The target is the bacterial UPF0235 protein ENO00_09000.

Target sequence: MISIKETTDGVVFNIRVLPRSSRCEIAGIQNDALKLKITAPPIEGQANEECIRFLSDALGVKRNRISIIAGRKSKNKSVAVTGLTTKDIESIIPT

Starting nanobody, numbered sequentially along the chain: QVQLVESGGGLVQPGRSLRLSCAASGYTISNRYMAWYRQAPGKQRELVASINIAGKADYADSVKGRFTISRDNGKNTVYLQMNSLKPEDTAVYYCNVRSDDYWGQGTQVTVSS

Structure prediction before any mutation:
Amino acid sequence: MISIKETTDGVVFNIRVLPRSSRCEIAGIQNDALKLKITAPPIEGQANEECIRFLSDALGVKRNRISIIAGRKSKNKSVAVTGLTTKDIESIIPT
Amino acid sequence: QVQLVESGGGLVQPGRSLRLSCAASGYTISNRYMAWYRQAPGKQRELVASINIAGKADYADSVKGRFTISRDNGKNTVYLQMNSLKPEDTAVYYCNVRSDDYWGQGTQVTVSS
Repeated sequence: MISIKETTDGVVFNIRVLPRSSRCEIAGIQNDALKLKITAPPIEGQANEECIRFLSDALGVKRNRISIIAGRKSKNKSVAVTGLTTKDIESIIPT
Repeated sequence: QVQLVESGGGLVQPGRSLRLSCAASGYTISNRYMAWYRQAPGKQRELVASINIAGKADYADSVKGRFTISRDNGKNTVYLQMNSLKPEDTAVYYCNVRSDDYWGQGTQVTVSS
């Protein structure tokens, strides 16, 4: 079960990043966080940019509506997305 | 680089059906929200249908019950099945990643007797 906080402008949720994967994908939920496989190495700028790009593509929103608000140097990150609801985030989680 | 090619448009009589295709190359659609838009002459481009990475579809009120969006990730292609076509559906139809980064050239759909 993913933990999602609704804010005035959108949502905040947690991701767990698995770097150096063969492809980008959502790998389920771990500890109430959305697990993301990314191809980038675990270098802060590259991994963060790939996470934002992946979520932008998966959720269908422009990159500037997505920010990493905590954990920029960690595999465990908090992400804010403007203009979406809890249902929008839940809709992309594999069953 | 990324290329989106729409096809399947044409001139049809009201009440008939068309199936549009959007073939993507240089870009894998399986992890991407995909959408169909349309633009009639003198009007702004409007969202018609969207499908997310889990297959959840959403539709404009004007096409609900008549249009169906789908994807085939193996063919890297998105479809729009358009049934019970009306003159009001006349437009150029575009597929797009909802992020607005990638637009195809569009395919003309004309519904007229």

All structures and binding outcomes here come from prediction, and none has been measured.

## Candidate 1: p.Asn31Ser

With p.Asn31Ser in CDR1, predicted binding stays about the same. The binder's Asn31 hydrogen-bonds to the backbone of target Cys24 and rests against target Phe54. The shorter serine keeps only the Phe54 contact, while a new contact between binder Ser99 and target Val61 may offset the loss. The starting design remains the incumbent.

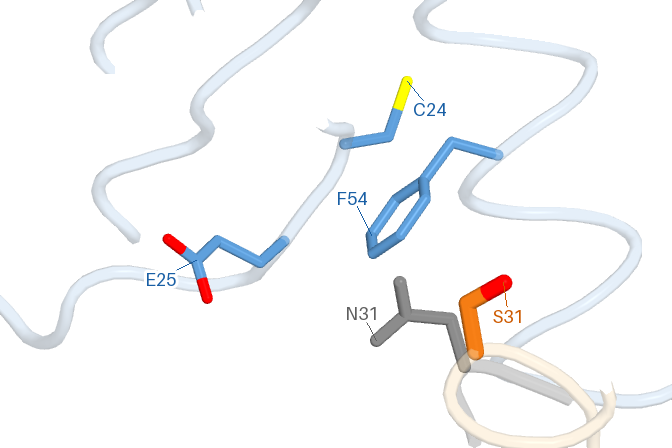
Position 31 in p.Asn31Ser, with the old side chain in gray, the new one in orange, and target Cys24, Glu25 and Phe54 in blue. These views use one predicted model apiece and draw its polar contacts as dashes; the discussion ignores those that don't recur across predictions.

## Candidate 2: p.Ser30Arg + p.Lys56Arg

The pair p.Ser30Arg + p.Lys56Arg is expected to make a stronger binder. In CDR1, Ser30 has no consistent partner, and its replacement brings a positive charge near the target's equally positive Arg23. In CDR2, Arg56 only grazes target Ser91, as lysine did. These contacts do not explain the gain, and neither substitution can be credited alone. Both carry forward.

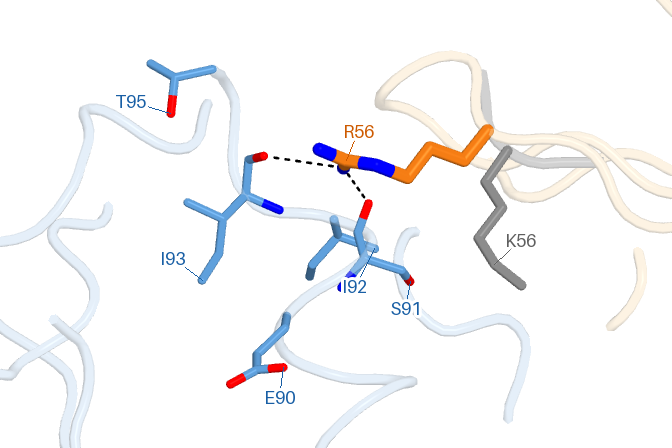
The p.Lys56Arg substitution beside target Glu90, Ser91, Ile92, Ile93 and Thr95.

## Candidate 3: p.Ile53Phe

Introducing p.Ile53Phe into CDR2 makes the modelled interaction much weaker. The binder's Ile53 sits against target Ala58 and Ile92, a nonpolar patch well suited to an aliphatic side chain. With phenylalanine, no reliable binding arrangement emerges. The larger, rigid ring may be hard to accommodate, and isoleucine stays.

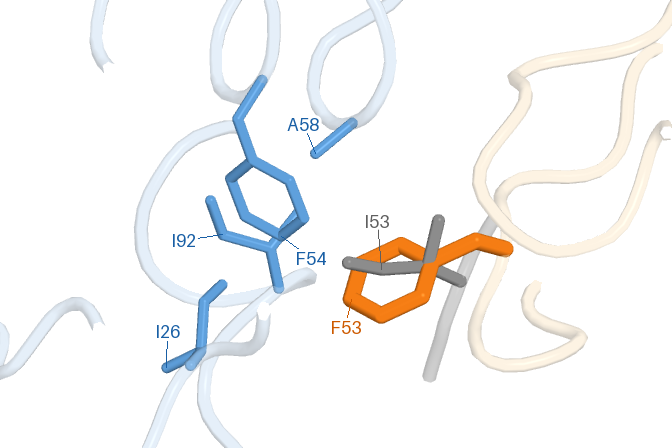
The p.Ile53Phe substitution among target Ile26, Phe54, Ala58 and Ile92.

## Candidate 4: p.Tyr33Trp + p.Arg56Trp

Combining p.Tyr33Trp + p.Arg56Trp puts this candidate far behind in the prediction. Like tyrosine, Trp33 in CDR1 makes a backbone-to-backbone hydrogen bond with target Asp57 and lies against target Leu59 and Gly60. The binder's Trp56 touches target Ser91 more fully than arginine did. Bulk or the lost charge could matter, but the contacts reveal no cause. Neither substitution is kept.

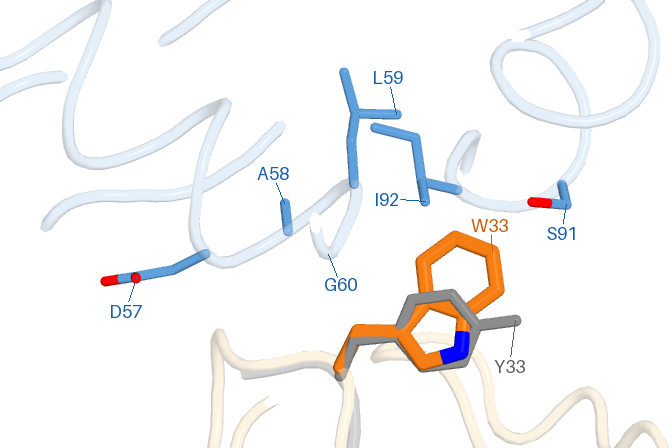
The p.Tyr33Trp substitution near target Asp57, Ala58, Leu59 and Gly60.

## Candidate 5: p.Arg30Trp

The modelled interaction is essentially unchanged by p.Arg30Trp. Tryptophan removes the like-charge pairing with target Arg23 and spreads across target Arg23, Cys24 and Glu25. Next door, however, binder Asn31 loses its hydrogen bonds to the backbones of target Cys24 and Ala58. The gain and loss plausibly cancel, and the incumbent keeps Arg30.

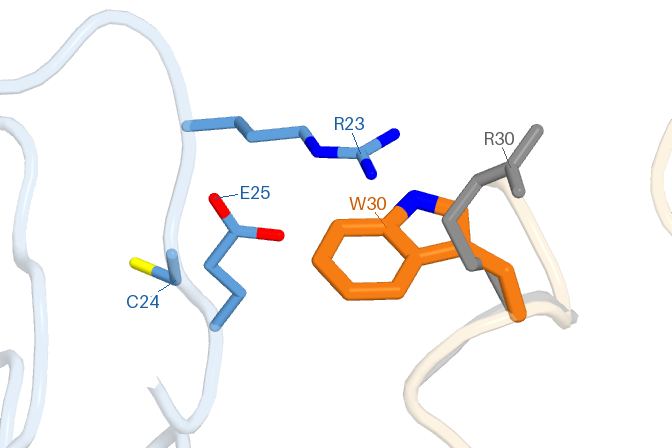
The p.Arg30Trp substitution alongside target Arg23, Cys24 and Glu25.

## Candidate 6: p.Arg98Pro

With p.Arg98Pro in CDR3, the nanobody is predicted to bind more tightly. The incumbent's Arg98 only brushes target Gly60, whereas proline settles against it. Glycine has no side chain, so a compact ring can approach the backbone closely, and proline may also steady the binder's loop. This candidate becomes the incumbent.

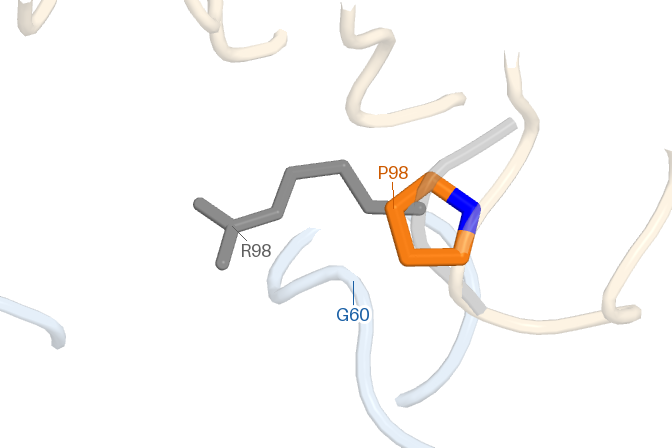
The p.Arg98Pro substitution next to target Gly60.

## Candidate 7: p.Arg32Lys

The CDR1 substitution p.Arg32Lys comes out ahead in the prediction. Arginine and lysine each lie against target Asp57 and form a salt bridge with it, as expected of a positive side chain facing a carboxylate. The unchanged contacts leave the improvement unexplained, though lysine's smaller tip may fit more easily. Lys32 carries forward.

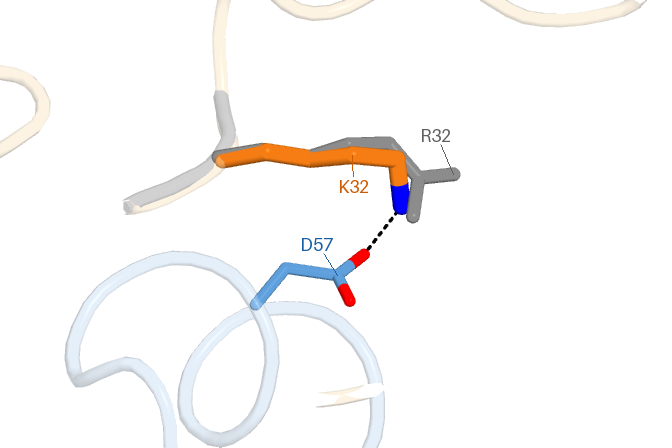
The p.Arg32Lys substitution facing target Asp57.

## Candidate 8: p.Asn31Leu + p.Ser99Asp

Together, p.Asn31Leu + p.Ser99Asp are expected to give a far weaker binder. In the incumbent, Asn31 hydrogen-bonds to the backbones of target Cys24 and Ala58 and touches Phe54, while Ser99 in CDR3 hydrogen-bonds to target Asp57 and touches Gly60.

The candidate has no dependable pose. Leucine cannot make side-chain hydrogen bonds, and aspartate would put a negative charge near target Asp57. Either could be responsible, and both are dropped.

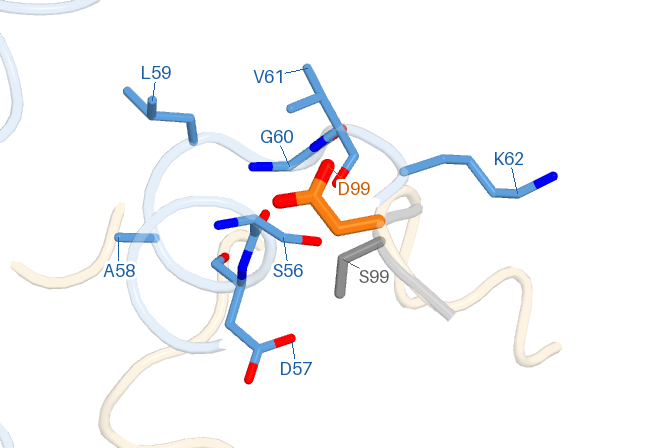
The p.Ser99Asp substitution, with the variant laid onto the earlier design's pose, near target Ser56, Asp57, Gly60 and Val61.

## Candidate 9: p.Asn31Ser

Applied to the current incumbent, p.Asn31Ser is predicted to bind more weakly. Serine again keeps the contact with target Phe54 and loses the hydrogen bond to Cys24. This time it also gives up a backbone-to-backbone bond with target Ala58, and no compensating contact appears. That may be why a previously neutral substitution now has a cost. Asn31 stays.

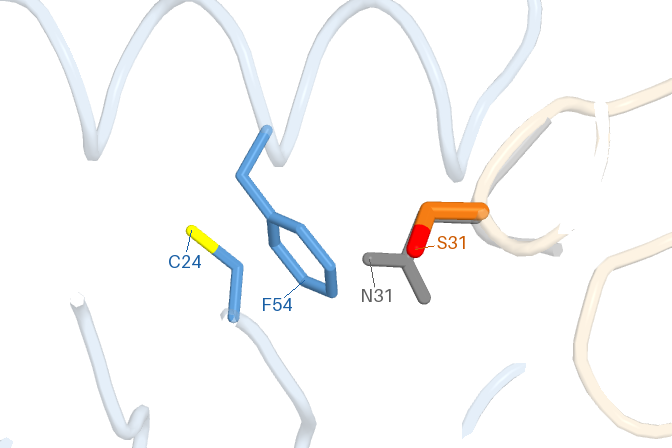
The p.Asn31Ser substitution beside target Cys24 and Phe54.

## Candidate 10: p.Tyr33Leu

The modelled interaction gets stronger with p.Tyr33Leu. Leucine preserves the backbone hydrogen bond with target Asp57 and the packing against target Leu59 and Gly60, so the aromatic ring and hydroxyl are evidently dispensable. The contacts alone do not account for the gain, but a smaller, flexible hydrophobic side chain may fit this surface better. Leu33 joins the incumbent.

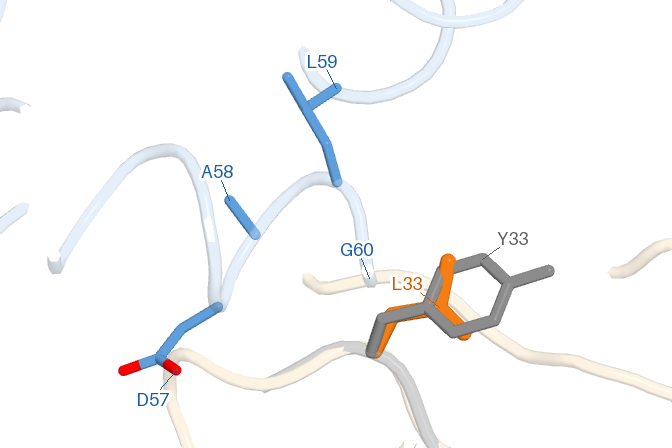
The p.Tyr33Leu substitution against target Asp57, Ala58, Leu59 and Gly60.

## Candidate 11: p.Ile53Ser

The candidate carrying p.Ile53Ser falls behind in the prediction. Where isoleucine packs against target Ala58 and Ile92, serine hardly reaches Ala58, and neighboring binder Asn52 also loses its contact with Ile92. A small polar side chain probably leaves this hydrophobic patch underfilled. Ile53 is retained.

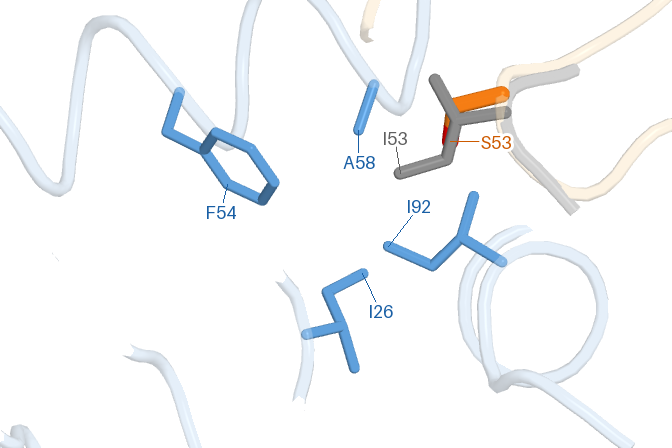
The p.Ile53Ser substitution among target Ile26, Phe54, Ala58 and Ile92.

## Candidate 12: p.Leu33Phe + p.Arg56Lys

Pairing p.Leu33Phe + p.Arg56Lys weakens the modelled interaction. The binder's Phe33 reproduces leucine's contacts with target Asp57, Leu59 and Gly60. In this incumbent, Arg56 hydrogen-bonds to the backbones of target Ser91 and Ile93, which its broad guanidinium group is well shaped to do. Lysine keeps only the packing on Ser91.

The lost bonds are a plausible cause, although the ring at position 33 may contribute. Neither substitution carries forward.

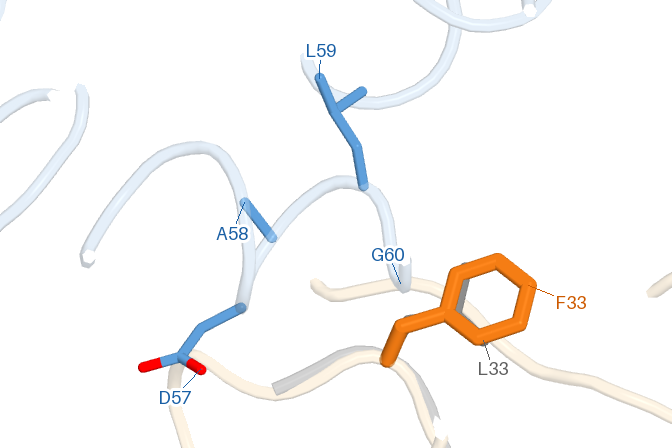
The p.Leu33Phe substitution near target Asp57, Ala58, Leu59 and Gly60.

## Candidate 13: p.Ser99His

With p.Ser99His, the nanobody is predicted to bind much more weakly. Histidine trades serine's hydrogen bond to target Asp57 for one to Ser56, and packs against target Ser56, Asp57, Gly60 and Val61. Binder Arg30 also gains contact with target Arg23.

Meanwhile, binder Asn31 and Leu33 lose their backbone bonds to target Ala58 and Asp57, respectively, and Leu33 comes off target Leu59. The larger side chain appears to add local contacts at the price of unseating CDR1. Ser99 stays.

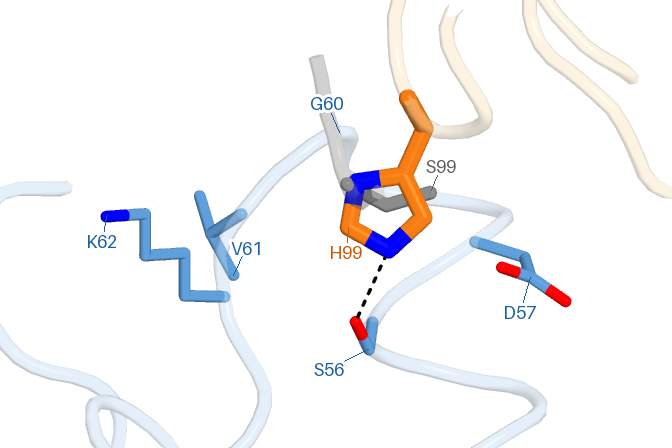
The p.Ser99His substitution beside target Ser56, Asp57, Gly60, Val61 and Lys62.

## Candidate 14: p.Leu33Ile + p.Arg56Ala

The combination p.Leu33Ile + p.Arg56Ala comes out far behind in the prediction. Isoleucine keeps the backbone bond with target Asp57 but no longer packs against Leu59 or Gly60. Alanine cannot replace arginine's bonds to target Ser91 and Ile93, and only skims Ser91. Binder Asp101 also loses contact with target Lys62. This candidate cannot separate the effects of these losses, and the incumbent stands.

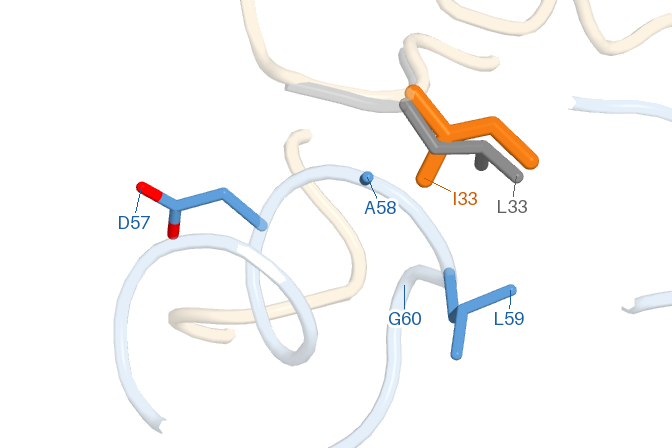
The p.Leu33Ile substitution near target Asp57, Ala58, Leu59 and Gly60.

## Candidate 15: p.Ser99Leu

A much weaker binder is expected from p.Ser99Leu. Serine's hydroxyl bonds to target Asp57 while the residue sits close to Gly60. Leucine is bulkier and has no such donor, and the prediction finds no convincing pose. Taken with the histidine result, this suggests a tight site that favors a small polar residue. Serine is kept.

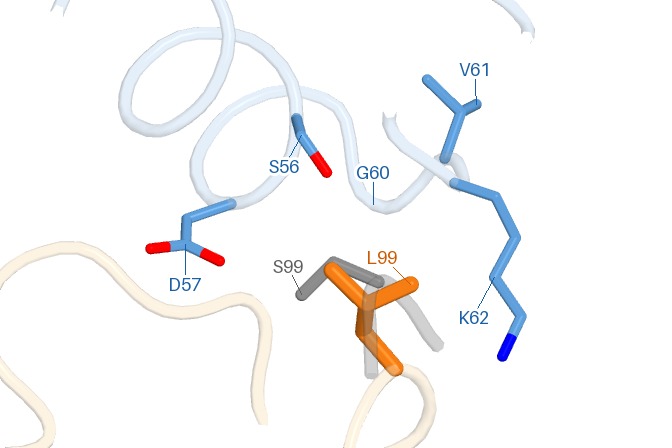
The p.Ser99Leu substitution beside target Ser56, Asp57, Gly60, Val61 and Lys62.

## Candidate 16: p.Ile53Phe

On the present incumbent, p.Ile53Phe makes the modelled interaction weaker. This time a pose forms, with the ring touching target Ile26 as well as Ala58 and Ile92. However, binder Asn52 and Ala54 lose contact with target Ile92, and binder Asn31 loses its bond to target Cys24. The ring seems to make room by displacing its neighbors, so Ile53 remains.

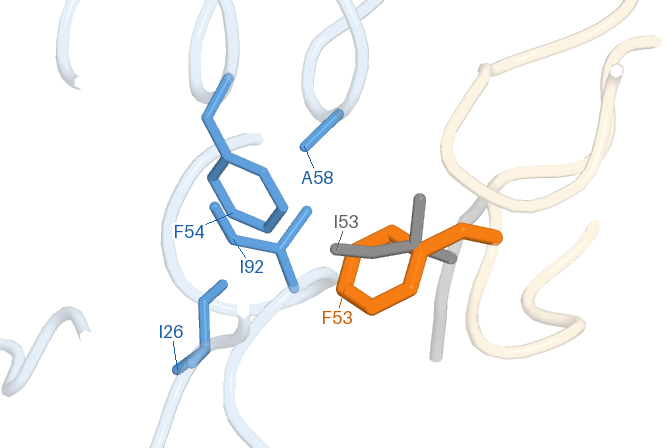
The p.Ile53Phe substitution amid target Ile26, Phe54, Ala58 and Ile92.

## Candidate 17: p.Lys32Leu

Predicted binding holds roughly level with p.Lys32Leu. Leucine still packs against target Asp57 but cannot form the salt bridge, and binder Asp101 loses contact with target Lys62. Since arginine has the bridge and fares worse than lysine, fit may matter more than charge at binder position 32. The incumbent keeps Lys32.

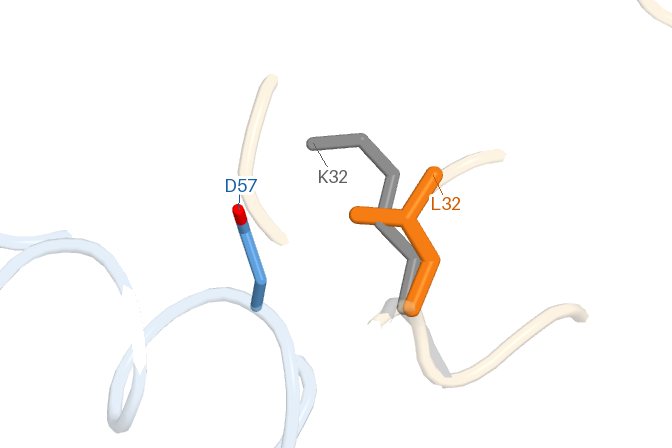
The p.Lys32Leu substitution facing target Asp57.

## Candidate 18: p.Arg30Ser

The reversion p.Arg30Ser leaves the modelled interaction about where it was. Serine removes the like charge near target Arg23 and makes no lasting contact of its own. Position 30 therefore looks tolerant, which indirectly points to p.Lys56Arg as the useful half of candidate 2, though the surrounding sequence has since changed. Arg30 stays.

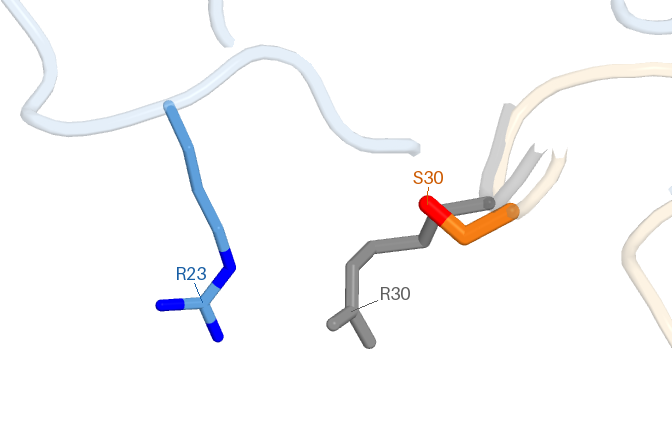
The p.Arg30Ser substitution near target Arg23.

## Candidate 19: p.Leu33Ile

On its own, p.Leu33Ile is predicted to bind far more weakly. The backbone bond to target Asp57 survives, but packing on target Leu59 and Gly60 disappears, as does the contact between binder Asp101 and target Lys62.

That last contact was lost without evident cost in candidate 17, making the missing packing the likelier cause. Isoleucine branches closer to the backbone than leucine, tyrosine or phenylalanine, which may keep it from lying against this surface. The substitution is enough for a large predicted loss even with Arg56 intact, and it is not kept.

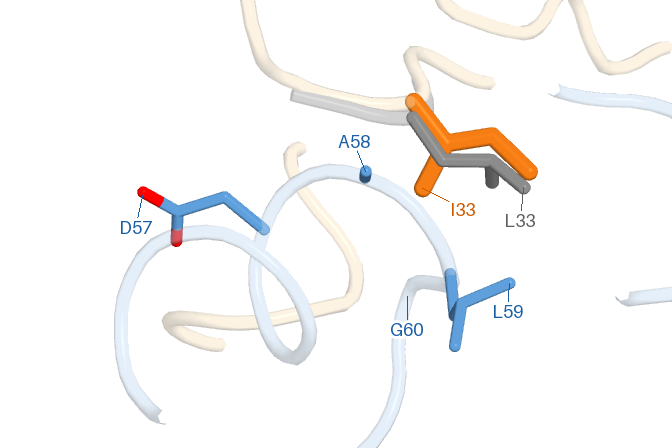
The p.Leu33Ile substitution by target Asp57, Ala58, Leu59 and Gly60.

## What the predictions favor

The best design is candidate 10, carrying p.Ser30Arg + p.Arg32Lys + p.Tyr33Leu + p.Lys56Arg + p.Arg98Pro. Its interface is modelled with confidence, and it is expected to be a much stronger binder than the starting nanobody.

Final sequence: QVQLVESGGGLVQPGRSLRLSCAASGYTIRNKLMAWYRQAPGKQRELVASINIAGRADYADSVKGRFTISRDNGKNTVYLQMNSLKPEDTAVYYCNVPSDDYWGQGTQVTVSS

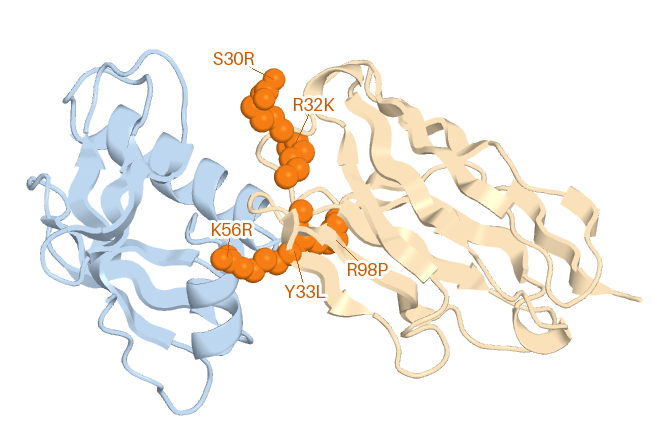
The final complex, with the target in pale blue, the binder in pale orange, and side chains that differ from the start as orange spheres.

The predictions favor a close fit along the target's Asp57 to Gly60 stretch. From CDR1, that means leucine at position 33 and asparagine at 31, which also reaches target Cys24 and Phase54's neighboring surface through its contact with Phe54. From CDR3, it means a compact proline at 98 against target Gly60 and a small hydrogen-bonding serine at 99 facing target Asp57.

In CDR2, the preferred residue at 53 is a medium-sized aliphatic isoleucine, covering target Ala58 and Ile92 while leaving binder Asn52 and Ala54 seated on Ile92. Arginine at 56 bonds to the backbone of target Ser91 and Ile93, although it was never varied alone. Binder position 30 is permissive, and position 32 accepts lysine or leucine.

The predictions argue against bulk at binder position 99, a ring or a small polar residue at 53, and isoleucine or a return to tyrosine at 33. They also give no reward for extra contacts that come at the expense of CDR1's hydrogen bonds to the target backbone.